The target is a putative short chain oxidoreductase (CsgA) from leotiomyceta.

Target sequence: MASVLITGTSRGLGLALVEHILTLPSTIIGTIYATTRASSAPEALSELINSSNGRVHHVQLDVTDASSVAAAVHNVNQLSSGRGIDILINNAGRLGENSGKASAMTAADLETTFATNVMGVHRVTAAFLPLLREENSSSVPCTAYKISKAALSMLTVQYAAELASERFTVFEISPGWLQTDLGGEHAHLRPDVGAREVVRIVLEAKPERDNGVFRDICVEGFEGFYTGENPPW

Starting minibinder sequence: MFEELETIETEDKTIKILRLPFPDGSSFRFTLLFDKETGELLLLIVGLFKADENGDEVPPESIMVMKKNPPD

This is the structural model for those sequences.
Amino acid sequence: MASVLITGTSRGLGLALVEHILTLPSTIIGTIYATTRASSAPEALSELINSSNGRVHHVQLDVTDASSVAAAVHNVNQLSSGRGIDILINNAGRLGENSGKASAMTAADLETTFATNVMGVHRVTAAFLPLLREENSSSVPCTAYKISKAALSMLTVQYAAELASERFTVFEISPGWLQTDLGGEHAHLRPDVGAREVVRIVLEAKPERDNGVFRDICVEGFEGFYTGENPPW
Amino acid sequence: MFEELETIETEDKTIKILRLPFPDGSSFRFTLLFDKETGELLLLIVGLFKADENGDEVPPESIMVMKKNPPD
């Protein structure tokens, strides 16, 4: 029987995930750790917990708070009797918790939201990584770099969808091997060439073409490597 | 964990640069550009950097860009 932890289950998709998994046989997923920021589960989640015959456990977890994450790891370790978890679903994430207007969104709201979506995913994943590897297998290597790369791409798509109505174009660029401060002499491109292409892409970006996509740079003389077209992935 | 590297103020813009390092030597670097009068976020750049064999950051393989389009 597998165990799963799902962040952000107070409402929306997270709550729906808990509800759907409960329709599956307990032999598939026997235990659900359902997290919320609040110390008590909201009514809808509490109803699922109470009807679950001990299958669903509430865990307080604020993905933006390192001490909250550490406490959640401790609680899950105790609830699992040291067996850990098999699956981690990073669902907690919000863009514009202001349910009114995009014009009410502040810089502080975006900083908080970004911490939730990018750093929160990374913080939770890093903290729970020991529990994901404990009793049942050798670890699956999941470097911070690989997790962050996947998270950045997922957030690009999420922000592209969420912020389109506010006149944001959100996209990803592969700048080649040219970031300046650490650029070794072995990088493919000189920093000034790549910087010019990145700036050009940013200035020319248009919602209908570029929103939610991954752009590669285009460099004269390197057309075989840097075409300026979206990579297949 | 979070490192605030720099805040740069100009006449009409505020720039914030943040860094989130990871144990494997990789990091995110965040550049945020705000309109000073409105507080509106105009540009966000997030770079994912990794470390070379000497522990120095190398150029990022990916940058996320969020750009505010001008009004029509």
């Amino acid at each position: 029987m597998a165990s799963v932890l799902i962040t952000g289950t107070s409402r929306g998709l997270g709550l729906a995930l808990v509800e759907h998994i409960l329709t599956l046989p307990s032999t598939i997923i026997g235990t659900i750790y359902a997290t919320t920021r609040a110390s008590s589960a909201p009514e809808a989640l509490s109803e699922l917990i109470n009807s679950s015959n001990g299958r669903v456990h509430h865990v307080q977890l604020d993905v933006t708070d390192a001490s909250s994450v550490a406490a959640a790891v401790h609680n899950v370790n105790q609830l699992s009797s040291g067996r850990g978890i098999d699956i981690l679903i990073n669902n907690a994430g919000r863009l514009g918790e202001n349910s009114g207007k995009a014009s009410a969104m502040t810089a502080a709201d975006l900083e908080t939201t970004f911490a939730t979506n990018v750093m929160g995913v990374h913080r939770v994943t890093a903290a729970f990584l020991p529990l994901l590897r404990e009793e049942n297998s050798s670890s699956v290597p999941c470097t911070a770099y690989k997790i962050s790369k996947a998270a950045l791409s997922m957030l690009t798509v999420q922000y592209a969808a969420e912020l389109a109505s506010e006149r944001f174009t959100v996209f990803e660029i592969s700048p080649g091997w040219l970031q300046t401060d650490l650029g070794g002499e072995h990088a493919h491109l000189r920093p000034d060439v790549g910087a010019r292409e990145v700036v050009r892409i940013v200035l020319e970006a248009k919602p209908e073409r570029d929103n939610g996509v991954f752009r590669d740079i285009c460099v004269e003389g390197f057309e075989g490597f840097y075409t300026g077209e979206n990579p297949p992935w | 964990m979070f490192e605030e590297l720099e805040t740069i103020e100009t006449e009409d813009k505020t720039i914030k640069i943040l860094r989130l390092p990871f144990p494997d030597g990789s990091s995110f670097r965040f550049t945020l550009l705000f309109d000073k009068e409105t507080g509106e976020l105009l540009l966000l750049i997030v770079g994912l950097f990794k470390a070379d064999e000497n522990g120095d950051e190398v150029p990022p393989e990916s940058i996320m860009v969020m750009k505010k389009n001008p009004p029509d």

All structures and binding outcomes here are computed, not measured.

## Step 1

What follows from changing the binder's K to E at position 16 and N to K at position 69? K16 has no steady target contact, while loop residue N69 hydrogen-bonds to target R167 and T169.

Predicted binding is weaker, so the starting sequence remains the working design. The variant cannot be placed reliably; losing the asparagine's hydrogen bonds is one possible cause.

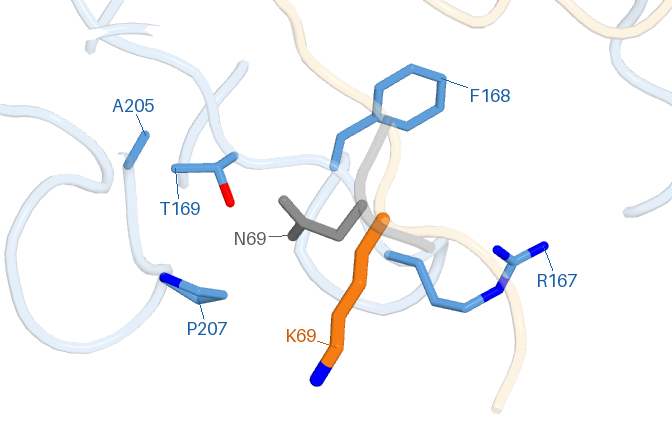
N to K at position 69 near target R167 and T169, with the old side chain gray, the new one orange and target residues blue. In every panel, a dashed line is a polar contact in that particular model; only those that persist from model to model count as bonds in the text.

## Step 2

How does the binder fare with P to F at position 59 and I to F at position 63? Loop residue P59 touches target W177 and L178; I63 pairs its backbone with target I173.

It comes out behind in the prediction, with no dependable bound arrangement. The rings may be too bulky here.

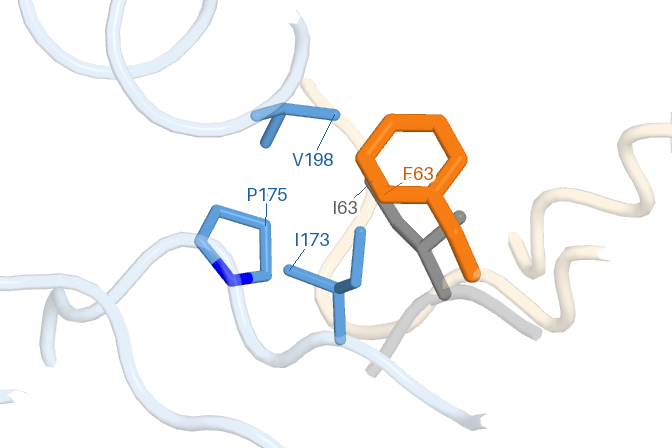
I to F at position 63, beside target I173, P175 and V198.

## Step 3

What about F to Y at position 28, L to M at position 32 and E to D at position 61, all on strands? F28 rests against target V118, S148 and L152, L32 lacks a steady partner, and E61 bonds with target Y145 and K149.

Predicted binding is stronger, and this becomes the working design. Y28 adds a hydrogen bond to target S148's backbone, M32 grazes target L110, and D61 keeps its hydrogen bond and salt bridge while packing against target Y145. Adding a polar anchor without sacrificing ring packing may help.

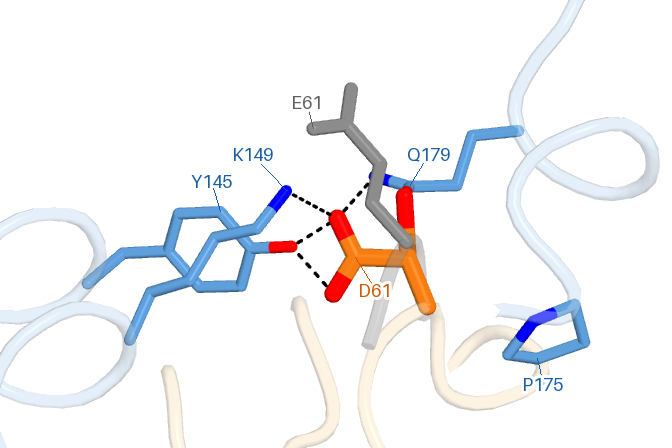
E to D at position 61, beside target Y145 and K149.

## Step 4

Binder L48 lies against target Y145, S148 and K149, and loop residue K50 also meets Y145. What happens with L to F at position 48 and K to P at position 50?

Predicted binding is much weaker, and the binder's placement is uncertain. Phenylalanine may crowd the target helix, or proline may distort the loop.

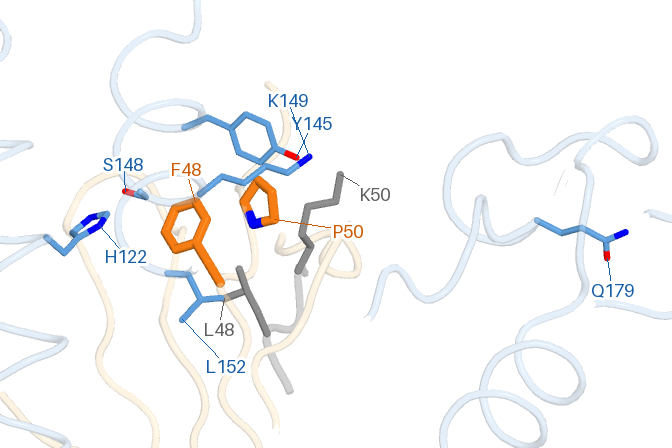
L to F at position 48 and K to P at position 50, near target Y145, S148 and K149.

## Step 5

How do E to R at position 40, D to P at position 61 and K to E at position 68 fare? E40 brushes target R167, D61 engages target Y145 and K149, and K68 contacts target E166, R167 and F168.

The variant falls far behind in the prediction, without a trustworthy pose. Proline cannot form a salt bridge and may disrupt the strand.

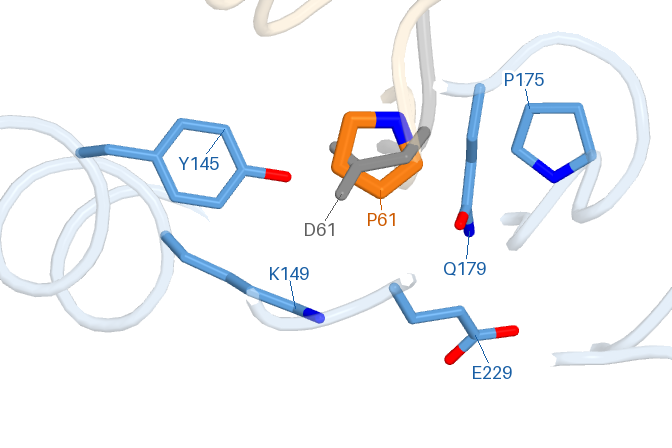
D to P at position 61, near target Y145 and K149.

## Step 6

What comes of M to G at position 1, E to D at position 4 and L to S at position 18? Of these, only strand residue L18 steadily touches the target, at E111.

Predicted binding is much stronger, and all three substitutions carry forward. S18 hydrogen-bonds to target E111, while D4 brings a like charge near it. A small hydroxyl plausibly suits this carboxylate better than leucine does, though its contribution is not isolated.

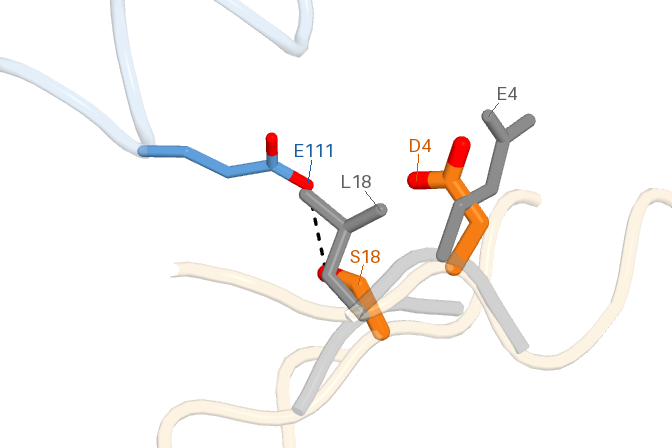
L to S at position 18 and E to D at position 4, beside target E111.

## Step 7

What is the effect of Y to L at position 28, K to P at position 50 and P to F at position 60? Y28 contacts target F114, V118, S148 and L152, K50 touches target Y145, and P60 skims target P175.

The design comes out far behind in the prediction. F60 packs against target P175 and V198, but L28 loses target F114 and S148, including the hydrogen bond. That loss may matter, as may the proline shared with step 4.

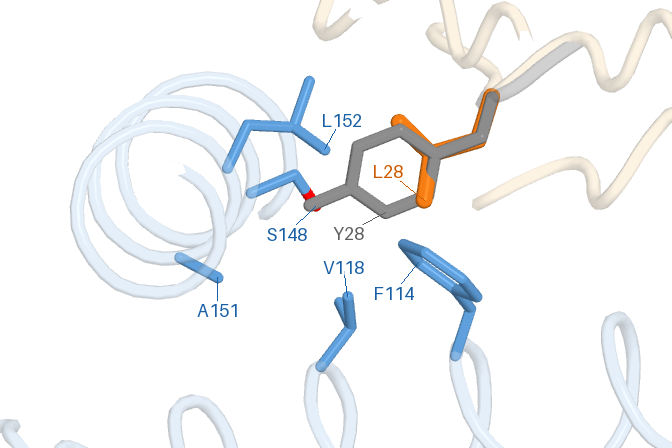
Y to L at position 28, among target F114, V118, S148 and L152.

## Step 8

Binder M32 touches target A107 and E111, L43 meets target V202, and P70's backbone hydrogen-bonds to target R167. What follows M to N at position 32, L to R at position 43 and P to E at position 70?

Predicted binding weakens. N32 hydrogen-bonds to target E111 but leaves A107, R43 still meets target V202, and E70 loses the backbone bond. Polar side chains probably suit those nonpolar partners less well.

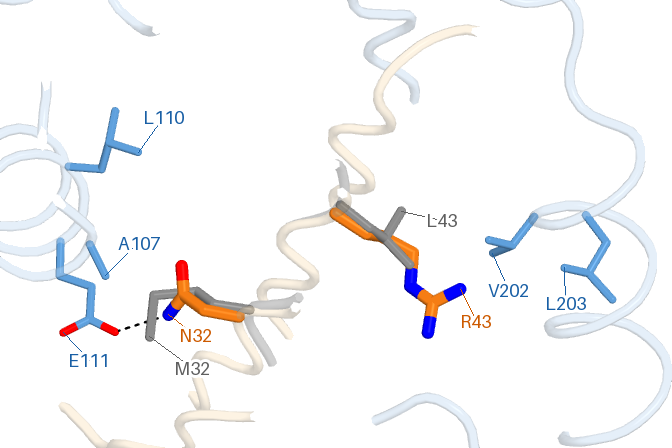
M to N at position 32 and L to R at position 43, with target A107, E111 and V202.

## Step 9

What about S to L at position 18, L to M at position 43 and V to I at position 46? These strand residues contact target E111, V202, and F114 with L152, respectively.

Predicted binding is much weaker. M43 and I46 keep the same partners, while L18 trades the hydrogen bond for packing. Mirroring step 6, this suggests that serine matters.

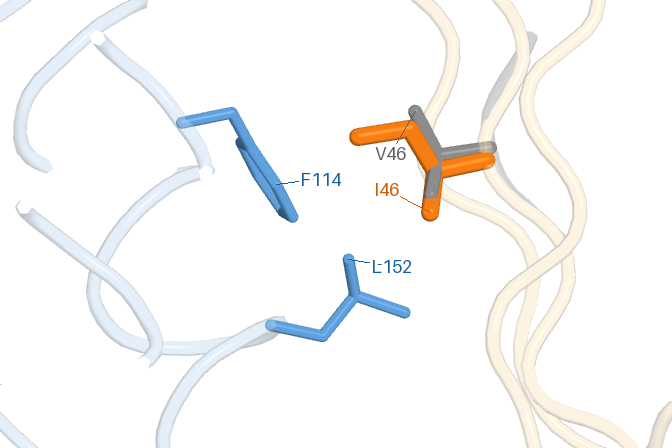
V to I at position 46, beside target F114 and L152.

## Step 10

How does the binder respond to Y to D at position 28, F to M at position 30 and D to L at position 61? Both rings touch target F114, and D61 bonds with target Y145 and K149.

It lands far behind in the prediction. M30 preserves its contacts, but D28 retains only target F114, and L61 loses the hydrogen bond and salt bridge. Putting charge in a hydrophobic patch while removing it beside a lysine is probably costly.

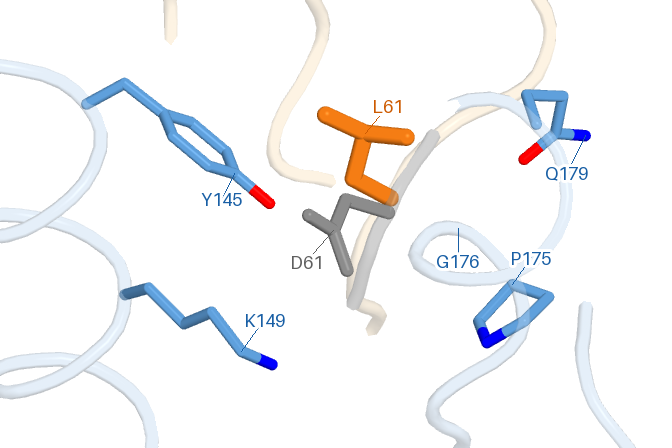
D to L at position 61, near target Y145 and K149.

## Step 11

Binder S18 and Y28 hydrogen-bond to target E111 and S148, respectively, and K50 touches target Y145. What happens with S to K at position 18, Y to F at position 28 and K to R at position 50?

Predicted binding is weaker, although K18 forms a salt bridge with target E111 and R50 keeps its partner. F28 retains the packing without the hydrogen bond, so either lost hydroxyl could be responsible.

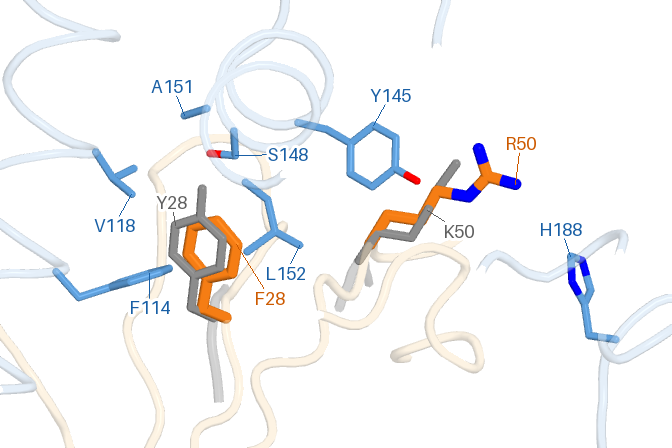
Y to F at position 28 and K to R at position 50, with target F114, Y145 and S148.

## Step 12

What results from K to E at position 16 and G to E at position 47? Both lie on strands, K16 just reaching target A107 and G47 having no steady contact.

This variant comes out ahead in the prediction and becomes the working design. E16 settles against target A107, binder M32 gains target L110, and E47 has no steady partner. These modest changes do not clearly explain the gain, but the outcome casts suspicion on position 69 in step 1.

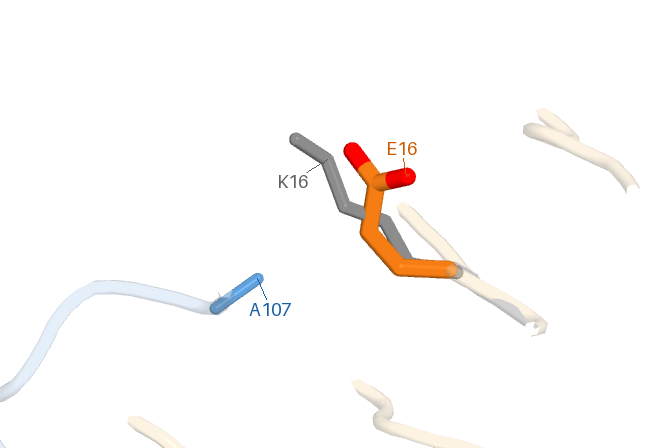
K to E at position 16, beside target A107.

## Step 13

How do S to D at position 62, I to F at position 63 and M to I at position 66 fare? S62 lightly contacts target K149 and E172, I63 pairs with target I173, and M66 touches target L95, L163, F168 and V170.

Predicted binding is weaker. D62 gains a salt bridge to target K149 but may be repelled by target E172. F63 keeps the backbone pairing, while I66 loses target L95, another possible cost.

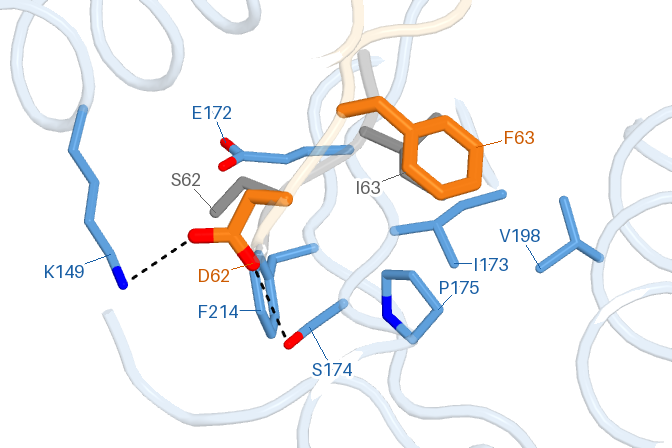
I to F at position 63 and S to D at position 62, near target K149, E172 and I173.

## Step 14

What follows F to L at position 30, M to F at position 32 and V to L at position 65? F30 touches target E111 and F114, M32 meets the same helix, and V65 pairs with target F171.

The variant comes out behind in the prediction. F32 keeps its partners and L65 adds target I173, but L30 loses target E111, and binder L41 loses its backbone bond to target S103. The altered shapes may shift how the sheet sits.

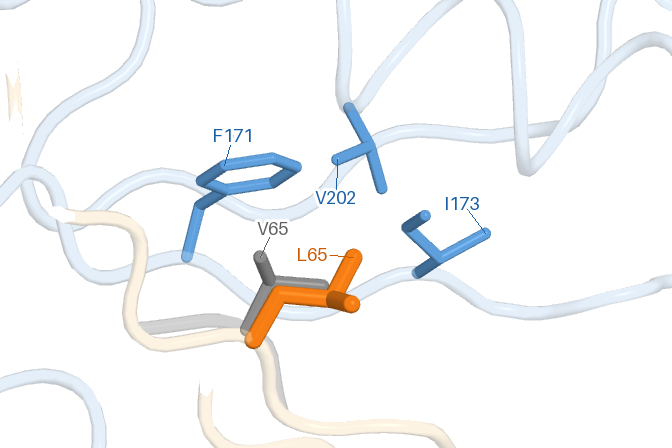
V to L at position 65, beside target F171, I173 and V202.

## Step 15

Binder S62 sits near target K149, and M66 occupies the hydrophobic patch around target F168. What do S to R at position 62 and M to Y at position 66 do?

They make predicted binding much weaker. R62 puts positive charge beside target K149, and Y66 exchanges target L95 for Y159, which binder M64 loses. Repulsion and crowding are both plausible.

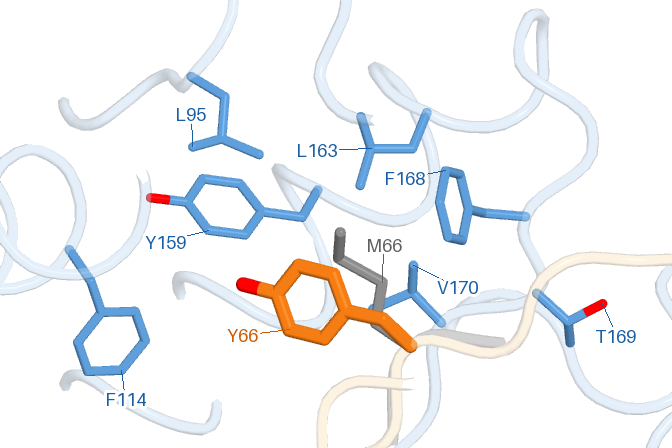
M to Y at position 66, among target L95, Y159, L163, F168 and V170.

## What the predictions favor

The best design combines steps 3, 6 and 12, with much stronger predicted binding than the start.

Final sequence: GFEDLETIETEDKTIEISRLPFPDGSSYRFTMLFDKETGELLLLIVELFKADENGDEVPPDSIMVMKKNPPD

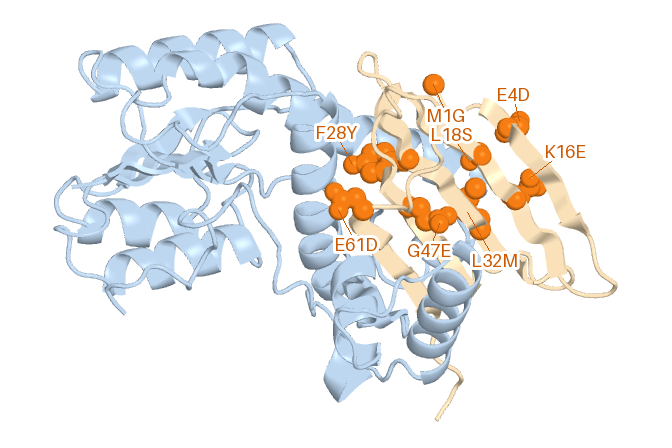
The final complex, with the target pale blue, the binder pale orange and substituted side chains as orange spheres.

The predictions favor a binder sheet that covers the target's helices with hydrophobic side chains, notably Y28, F30, M32, V46 and L48. Binder positions 63, 65, 67 and 69 pair their backbones with the target's strand and adjoining loop, while flexible M64 and M66 fill nonpolar patches. The favored polar contacts join binder S18 to target E111, Y28 to target S148, D61 to target Y145 and K149, and N69 to target R167 and T169.

Because substitutions come in groups, individual blame is uncertain. Still, the predictions argue against leucine or lysine at binder position 18, a nonaromatic residue at 28, proline at 50 or 61, charge at 62, and aromatic rings at 32, 48, 63 or 66.